# An antibody Fv against a thioredoxin family protein

The target is a thioredoxin family protein from a Betaproteobacteria bacterium.

Target sequence: MSADSRAPLSHVASAAELDALIAAPRPLLLTFTGPKCIICRQLAPMLNVVVQEHGDALASAKVDAEALTDLSERYEIRSLPTTMIIRDGKVADRITGFATAGKLREWIAQHAFS

Starting Fv, numbered sequentially along each chain: VH: EVQLVQSGPELKKPGASVKVSCKASGYGALTLPINWVRQAPGQGLEWMGWIFRRSGRPTYADDFKGRFVFSLDTSVSTAYLQISSLKAEDTAVYYCERIDDIDNWGQGTLVTVSS VL: DIQVTQSPSSLSASVGDRVTITCITSTDITTNLNWYQQKPGKVPKLLISGASALQPGVPSRFSGSGSGTDFTLTISSLQPEDVATYYCLQNYSKPPTFGQGTKVEIK

Structure prediction before any mutation:
Amino acid sequence: MSADSRAPLSHVASAAELDALIAAPRPLLLTFTGPKCIICRQLAPMLNVVVQEHGDALASAKVDAEALTDLSERYEIRSLPTTMIIRDGKVADRITGFATAGKLREWIAQHAFS
Amino acid sequence: EVQLVQSGPELKKPGASVKVSCKASGYGALTLPINWVRQAPGQGLEWMGWIFRRSGRPTYADDFKGRFVFSLDTSVSTAYLQISSLKAEDTAVYYCERIDDIDNWGQGTLVTVSS
Amino acid sequence: DIQVTQSPSSLSASVGDRVTITCITSTDITTNLNWYQQKPGKVPKLLISGASALQPGVPSRFSGSGSGTDFTLTISSLQPEDVATYYCLQNYSKPPTFGQGTKVEIK
Repeated sequence: MSADSRAPLSHVASAAELDALIAAPRPLLLTFTGPKCIICRQLAPMLNVVVQEHGDALASAKVDAEALTDLSERYEIRSLPTTMIIRDGKVADRITGFATAGKLREWIAQHAFS
Repeated sequence: EVQLVQSGPELKKPGASVKVSCKASGYGALTLPINWVRQAPGQGLEWMGWIFRRSGRPTYADDFKGRFVFSLDTSVSTAYLQISSLKAEDTAVYYCERIDDIDNWGQGTLVTVSS
Repeated sequence: DIQVTQSPSSLSASVGDRVTITCITSTDITTNLNWYQQKPGKVPKLLISGASALQPGVPSRFSGSGSGTDFTLTISSLQPEDVATYYCLQNYSKPPTFGQGTKVEIK
């Protein structure tokens, strides 16, 4: 059992890095965040739980929406946090705001692995 | 930290045009769009649409496709709402807003359309 | 478009009363619902984001709850300064939609 529960989702450094994650054959859980976002801080541990539960079956990353504004526009981010599942190169679904680990788990099962 | 300051009230006749401005200060890299919200006298809040800073590409709510035009001048960090062929029912307060952790609304611009 | 039905449209209560305002959405929006307070003559102010997260500086007598389609704003003990119109906003899908508003008055 992997126990790396302290590893937060990694920030992508560039659009090229994100494109590489999207091109991989596994689904990607992607979240847009910001450094002053209170709801993002509340969401982070929920994301960490579900990412850990899925191991290598689910890629994960986060985008600092203020640093990578071209990505924020590409995905039409209108509020923070915004979390999306990308599958087969396309956005399968997205949610905005807080969600519990339980809600995220159901959502990931529905959109990443169904 | 982000402040949105709107232009002053406007009194217009039917058929005229108006351009409301919304200057953003403290605006670093724009991550979120500028939203426009209408409130007619005694009525509720009504989302009109938004515009993204980088592309200048607007999105309009269905009821606001046509006479309402959003634009952005990044050189002065100012968003604009232009309303053409003004009608009496366009009388309202128009707000710009930016959604983040600490919500920021402009102070509102009253547009009055009367003959 | 996601329909948002807010109720009641107005209410009158005494200082100290528990006040409850509801918003019901036509589809599941998870928790992507904001609550705003607009005092007479003032701009709207965000009270609660994500259904339940209080904004800094909002008194603890305000709380929000709900997920899916049913959402509640509660004022545990109404104060005179809480006289305002309250709006919910869904921002789950385009277009964002406001509830009709609830005018809260003191008896």

All structures and binding effects here are computed predictions, not experimental measurements.

## The VH loops and the edge of CDR-L3

In this model, VH T31→H + VH F52→I appears to weaken binding relative to the parent, here the starting Fv. In the parent, VH T31 rests against target A65, E66 and T69, and VH F52 lies on target E73 and E76. The new design cannot be placed reliably, so its contacts are unknown, and either change could be responsible.

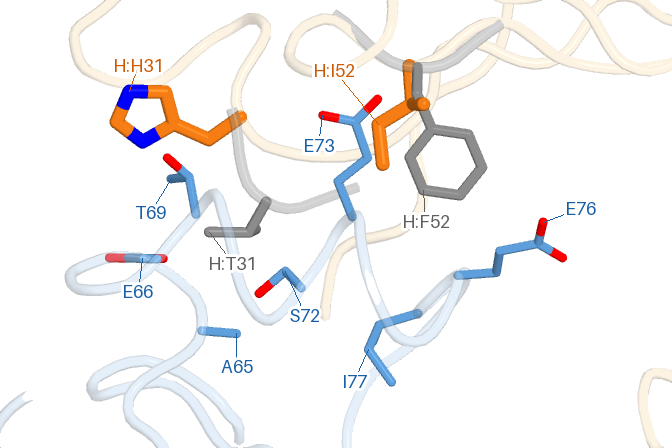
VH T31→H + VH F52→I overlaid on the parent's pose, with old side chains gray, new ones orange and target residues, including E66, T69, E73 and E76, blue. Here and below, any dashes link polar atoms that lie close in one sampled model; a bond that most other predictions lack is treated as absent in the text.

Consider VH I99→T + VL Y92→W, which is predicted to hurt binding. VH I99 in CDR-H3 sits against target S79, while VL Y92 in CDR-L3 only grazes target R78, D93 and R94. No dependable pose emerges, and the effect of the smaller, polar threonine cannot be separated from that of the larger ring.

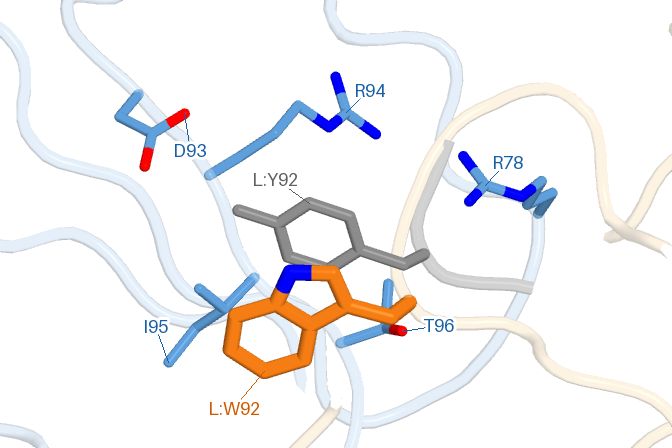
VL Y92→W near target R78, D93 and R94.

Introducing VH L32→Y is expected to lower binding. This CDR-H1 leucine fits against the target loop from I77 to L80. Tyrosine may be too bulky for that space, although the design's placement is too uncertain to confirm a clash.

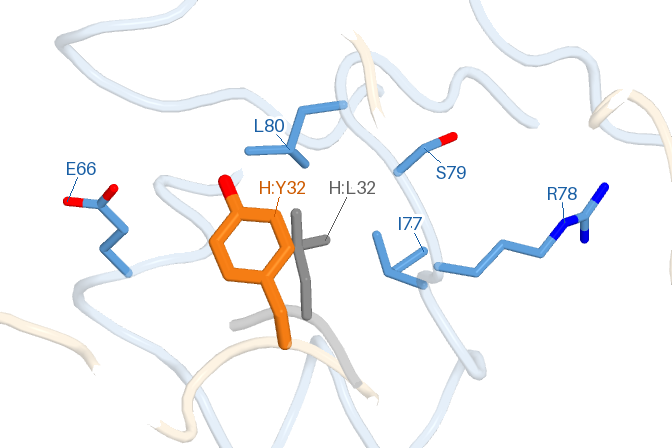
VH L32→Y overlaid on the parent's pose, beside target I77, R78, S79 and L80.

With VH S55→A in place, the modelled Fv plausibly binds less well. The CDR-H2 serine hydrogen-bonds to E73, on a target helix, through both backbone and side chain. Alanine has no hydroxyl to offer the carboxylate, a likely cost, though there is no trustworthy pose to check.

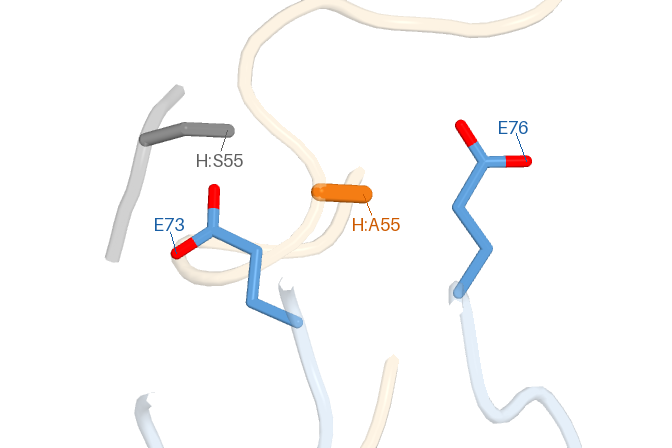
VH S55→A overlaid on the parent's pose, beside target E73 and E76.

## The VL loops and the target's D93–F98 stretch

After VL Y92→K, the Fv shows a large gain in predicted affinity. Where tyrosine made only glancing contact, lysine forms a salt bridge with target D93 and a hydrogen bond to the backbone of target R94. A flexible, positive side chain seems well suited to this acidic spot on the strand. This design becomes the parent.

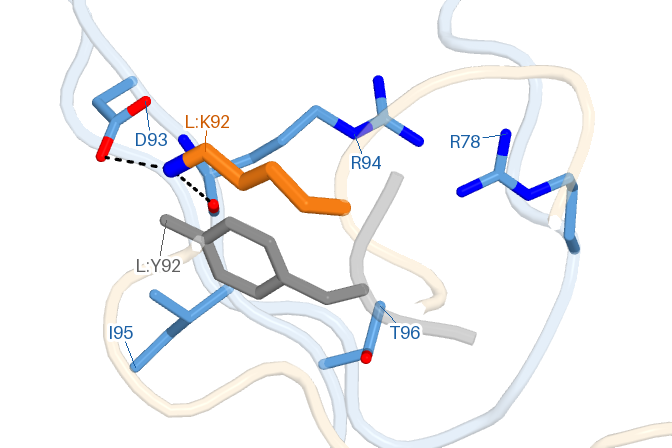
VL Y92→K beside target D93 and R94.

VL N32→E appears, in the model, to leave the Fv worse at binding. Like asparagine, the CDR-L1 glutamate touches target I95 and hydrogen-bonds to T96, and it adds packing against T96. However, VL N91 loses its hydrogen bond to target S79, so the longer, charged side chain may disturb its neighbours.

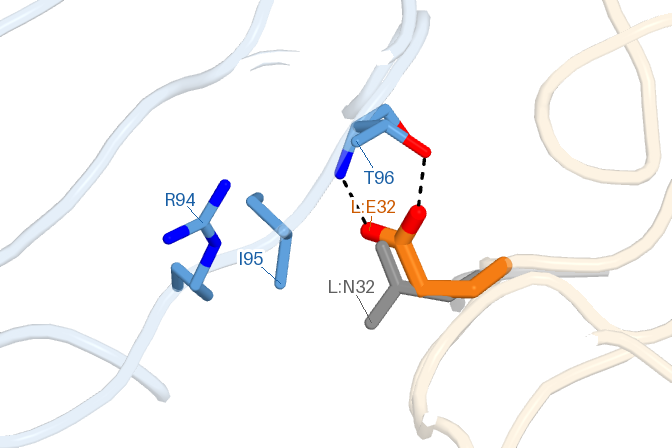
VL N32→E beside target R94, I95 and T96.

Take VL L54→E, which leaves predicted binding about the same. This CDR-L2 position goes from brushing target Q42 to brushing I39, and is probably too peripheral to matter. A new hydrogen bond from VL N32 to the backbone of target R94 brings no clear benefit, and the change is not kept.

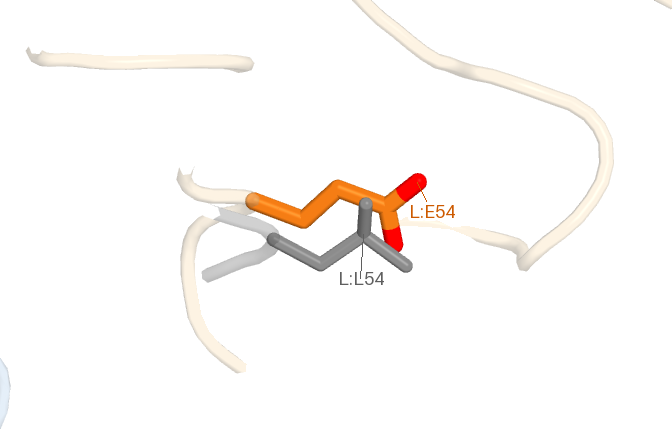
VL L54→E, with no target residue close enough to draw.

Introducing VL A53→T + VL N91→E is expected to raise binding. VL T53 keeps alanine's contact with target F98, hydrogen-bonds to that residue's backbone and reaches target I39. VL E91 trades asparagine's hydrogen bonds with target R78 and S79 for a salt bridge to R78 and a hydrogen bond to T96.

Elsewhere, VH R98 pairs with target E66, VH D100 bonds backbone to backbone with target L80, and VL T30 hydrogen-bonds to target D93, while VL N32 and VL P56 give up contacts. Both changes look chemically useful, but neither can be credited alone. Both pass into the new parent.

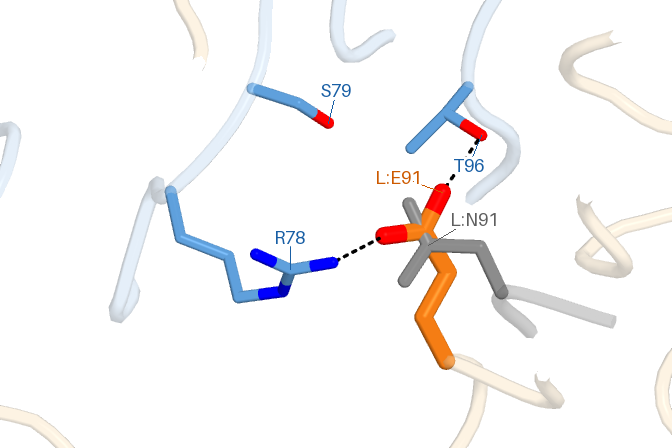
VL N91→E beside target R78, S79 and T96.

## VH against target E73–R78

After VH P33→E, computed affinity falls far below the parent's. Proline lies against target R78; glutamate keeps that contact and adds a salt bridge, but adjacent VH L32 comes off target L80. Proline may hold CDR-H1 in shape, and an arginine already paired with VL E91 may have little use for another acid.

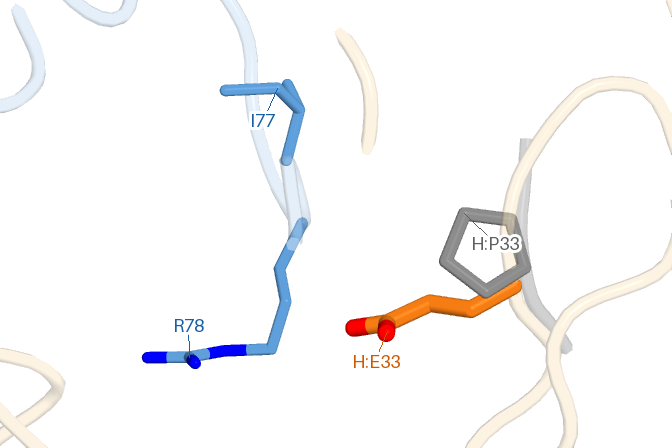
VH P33→E beside target I77 and R78.

In this model, VH F52→Y appears to make binding neither better nor worse. The ring still lies on target E73 and E76, and tyrosine adds a hydrogen bond to the backbone of target I77, while VH R98 loses its salt bridge to target E66. The hydroxyl seems merely tolerated, and the parent keeps phenylalanine.

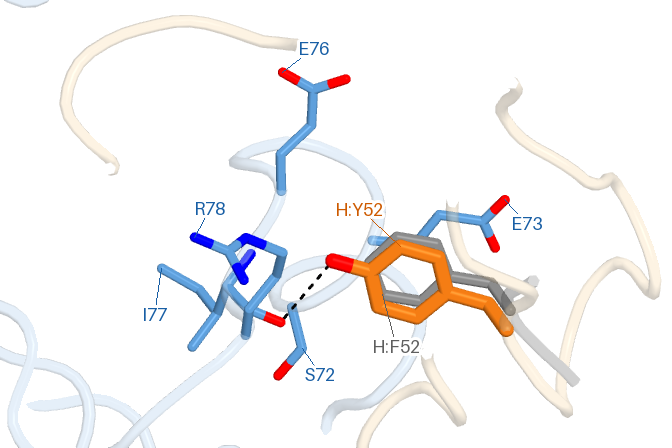
VH F52→Y beside target E73, E76 and I77.

## CDR-L1 and CDR-L2 near target I95 and F98

Next is VL T30→D, which is predicted to hurt binding badly. Threonine hydrogen-bonds to target D93 and rests on I95. Aspartate gains a salt bridge with target K103 and a hydrogen bond to W107, but puts negative charge beside D93, and that repulsion probably outweighs the gains. The links from VL E91 to target T96 and from VH R98 to target E66 also disappear.

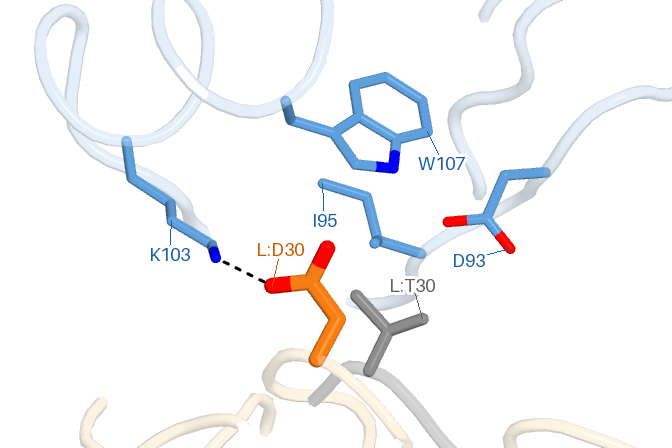
VL T30→D among target D93, I95, K103 and W107.

Introducing VL T53→R lowers modelled binding. Arginine still touches target F98, but lacks threonine's hydrogen bond to its backbone and the contact with target I39. VH R98 again parts from target E66, and extra packing by VL N32 and VL E91 does not compensate. A compact hydroxyl side chain seems the better fit.

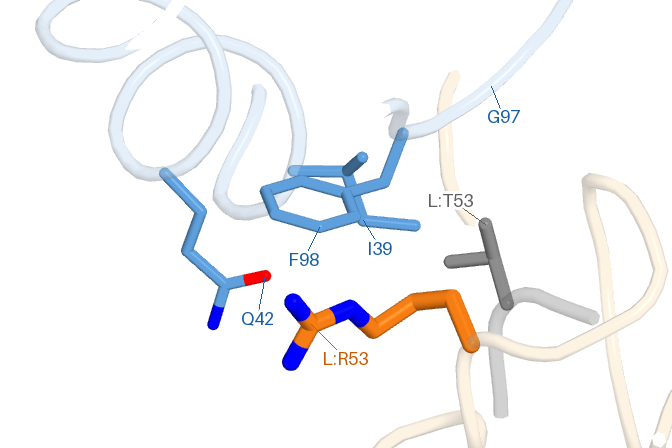
VL T53→R near target I39 and F98.

With VL T31→R in place, the prediction is for weaker binding. Threonine only skims target I95, whereas arginine brings positive charge close to target K103. Repulsion is a plausible cause, though VL E91 also loses its bond to target T96, and VH R98 its pairing with target E66.

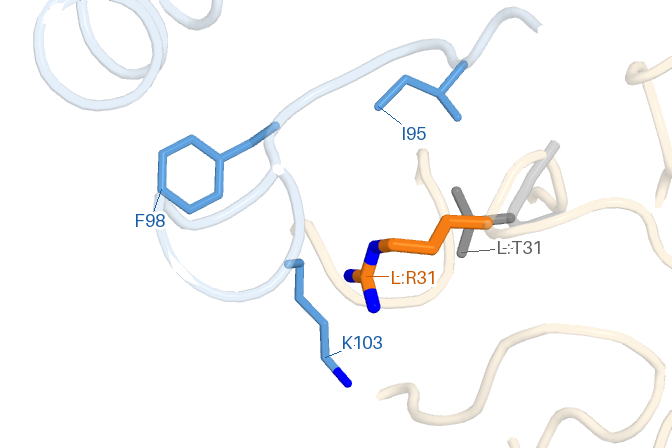
VL T31→R near target I95, F98 and K103.

## VL near target R78 and I39

After VL P96→L, predicted affinity rises far above the parent's. The CDR-L3 proline hardly reaches target R78; leucine settles against it, and VH N35 gains a hydrogen bond to the same arginine. Better enclosure of R78 probably explains the gain, which comes despite losing the links from VH R98 to target E66 and from VL N32 to the backbone of target T96. This design becomes the parent.

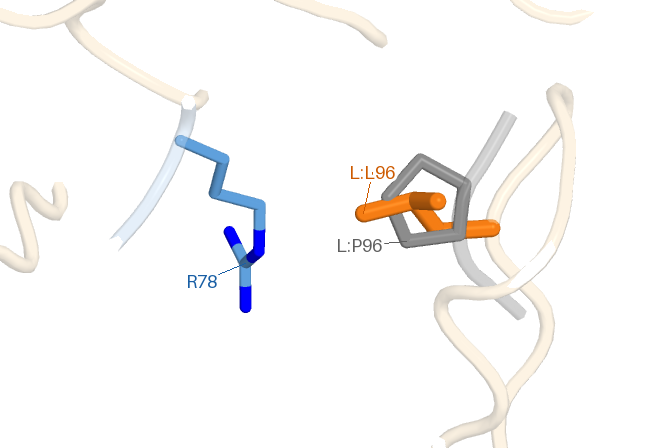
VL P96→L beside target R78.

VL Q55→N appears to leave modelled binding much as it was. Glutamine has only marginal contact with target I39, and the shorter asparagine has no lasting contact at all. There seems little to lose here, and the parent stays.

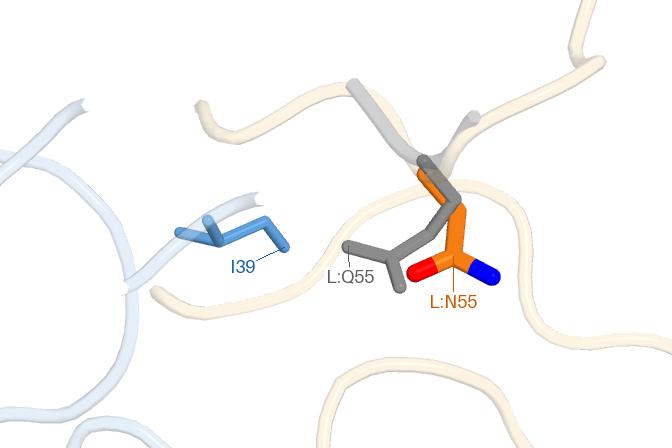
VL Q55→N near target I39.

## Around target E66, L80 and T96

Turning to VH I99→V + VH D100→P, predicted binding hardly changes. Valine preserves isoleucine's packing against target R78 and S79. Proline gives up aspartate's packing and backbone hydrogen bond with target L80, but removes a negative charge near target E66. VH R98 pairs with E66 again, and VH T31 gains contact with target T69. These effects may cancel, and neither change is kept.

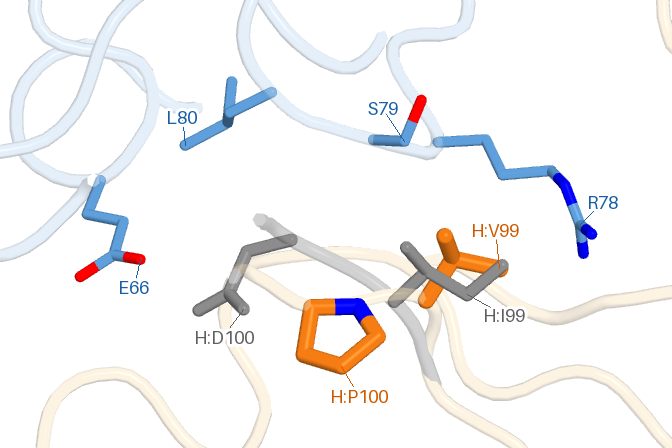
VH I99→V + VH D100→P near target E66, R78, S79 and L80.

Introducing VH Y27→K is expected to leave binding intact. The CDR-H1 tyrosine leans on target E66, while lysine, despite its complementary charge, finds no stable partner. The tyrosine's contact probably contributes little, and the parent is unchanged.

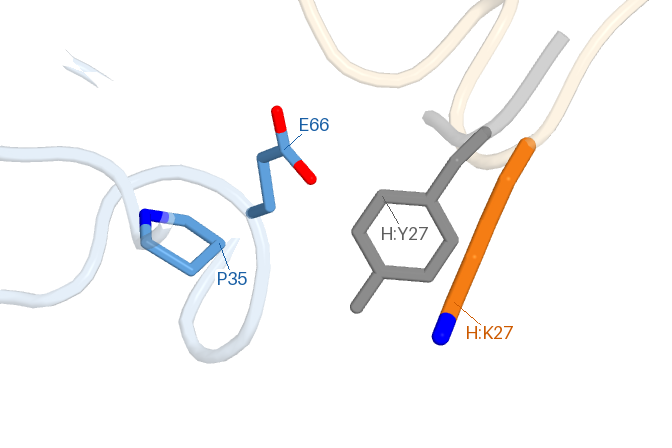
VH Y27→K near target P35 and E66.

With VL S49→R + VL G50→K in place, the Fv is predicted to bind far worse. Framework residue VL S49 just reaches target G97, and VL G50 in CDR-L2 just reaches target T96. Their long replacements also make only faint contacts, around target L80, I95 and T96.

Although VH L32 and VL E91 gain contacts, target R78 loses its hydrogen bond from VH N35 and its salt bridge with VH E97, and target L80 loses its backbone bond to VH D100. The added bulk and charge may shift the interface, but the two changes cannot be judged separately.

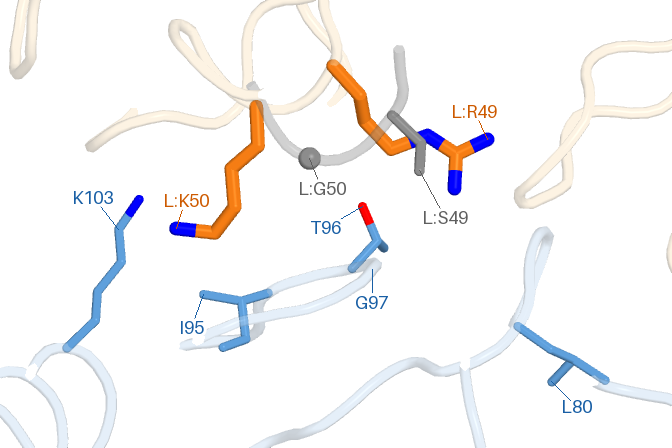
VL S49→R + VL G50→K near target L80, I95, T96 and G97.

## The interface as a whole

The best design carries VL A53→T + VL N91→E + VL Y92→K + VL P96→L, with VH unchanged. It is predicted to bind far better than the starting Fv, and its interface is modelled with confidence.

Final sequence: VH: EVQLVQSGPELKKPGASVKVSCKASGYGALTLPINWVRQAPGQGLEWMGWIFRRSGRPTYADDFKGRFVFSLDTSVSTAYLQISSLKAEDTAVYYCERIDDIDNWGQGTLVTVSS VL: DIQVTQSPSSLSASVGDRVTITCITSTDITTNLNWYQQKPGKVPKLLISGASTLQPGVPSRFSGSGSGTDFTLTISSLQPEDVATYYCLQEKSKPLTFGQGTKVEIK

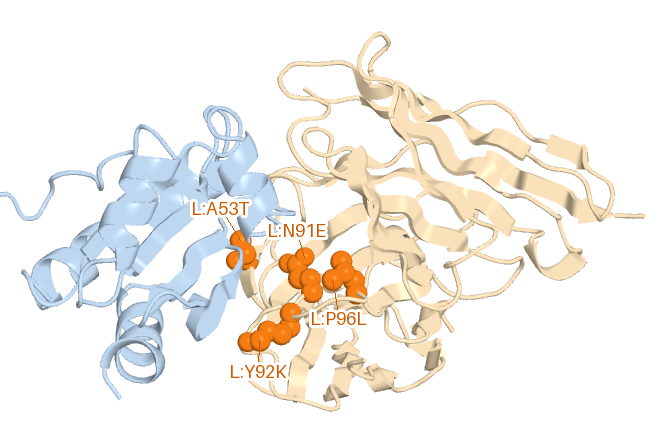
The final complex, with the target pale blue, the Fv pale orange and side chains that differ from the start as orange spheres.

The predictions favor a binder that surrounds target R78 with both charge and packing. VH E97 and VL E91 supply acids, VH N35 and VL Y36 supply hydrogen bonds, and VH P33, VH W50, VH I99 and VL L96 supply nonpolar surface. Along the target strand, they favor lysine at VL 92 and a neutral hydrogen-bond donor at VL 30, both facing target D93. Only VL Y92→K and VL P96→L show predicted gains in isolation.

Around this core, the models prefer threonine at VL 53 against target I39 and F98, leucine at VH 32 against target I77 and L80, and asparagine over glutamate at VL 32. At target E73 they favor a hydroxyl at VH 55 and accept either phenylalanine or tyrosine at VH 52.

They disfavor an acid beside target D93, a base beside target K103, glutamate in place of VH P33, and long basic side chains at VL 49 and 50 together. A new salt bridge alone does not ensure a predicted gain, so each is best weighed against nearby charges and the contacts it displaces.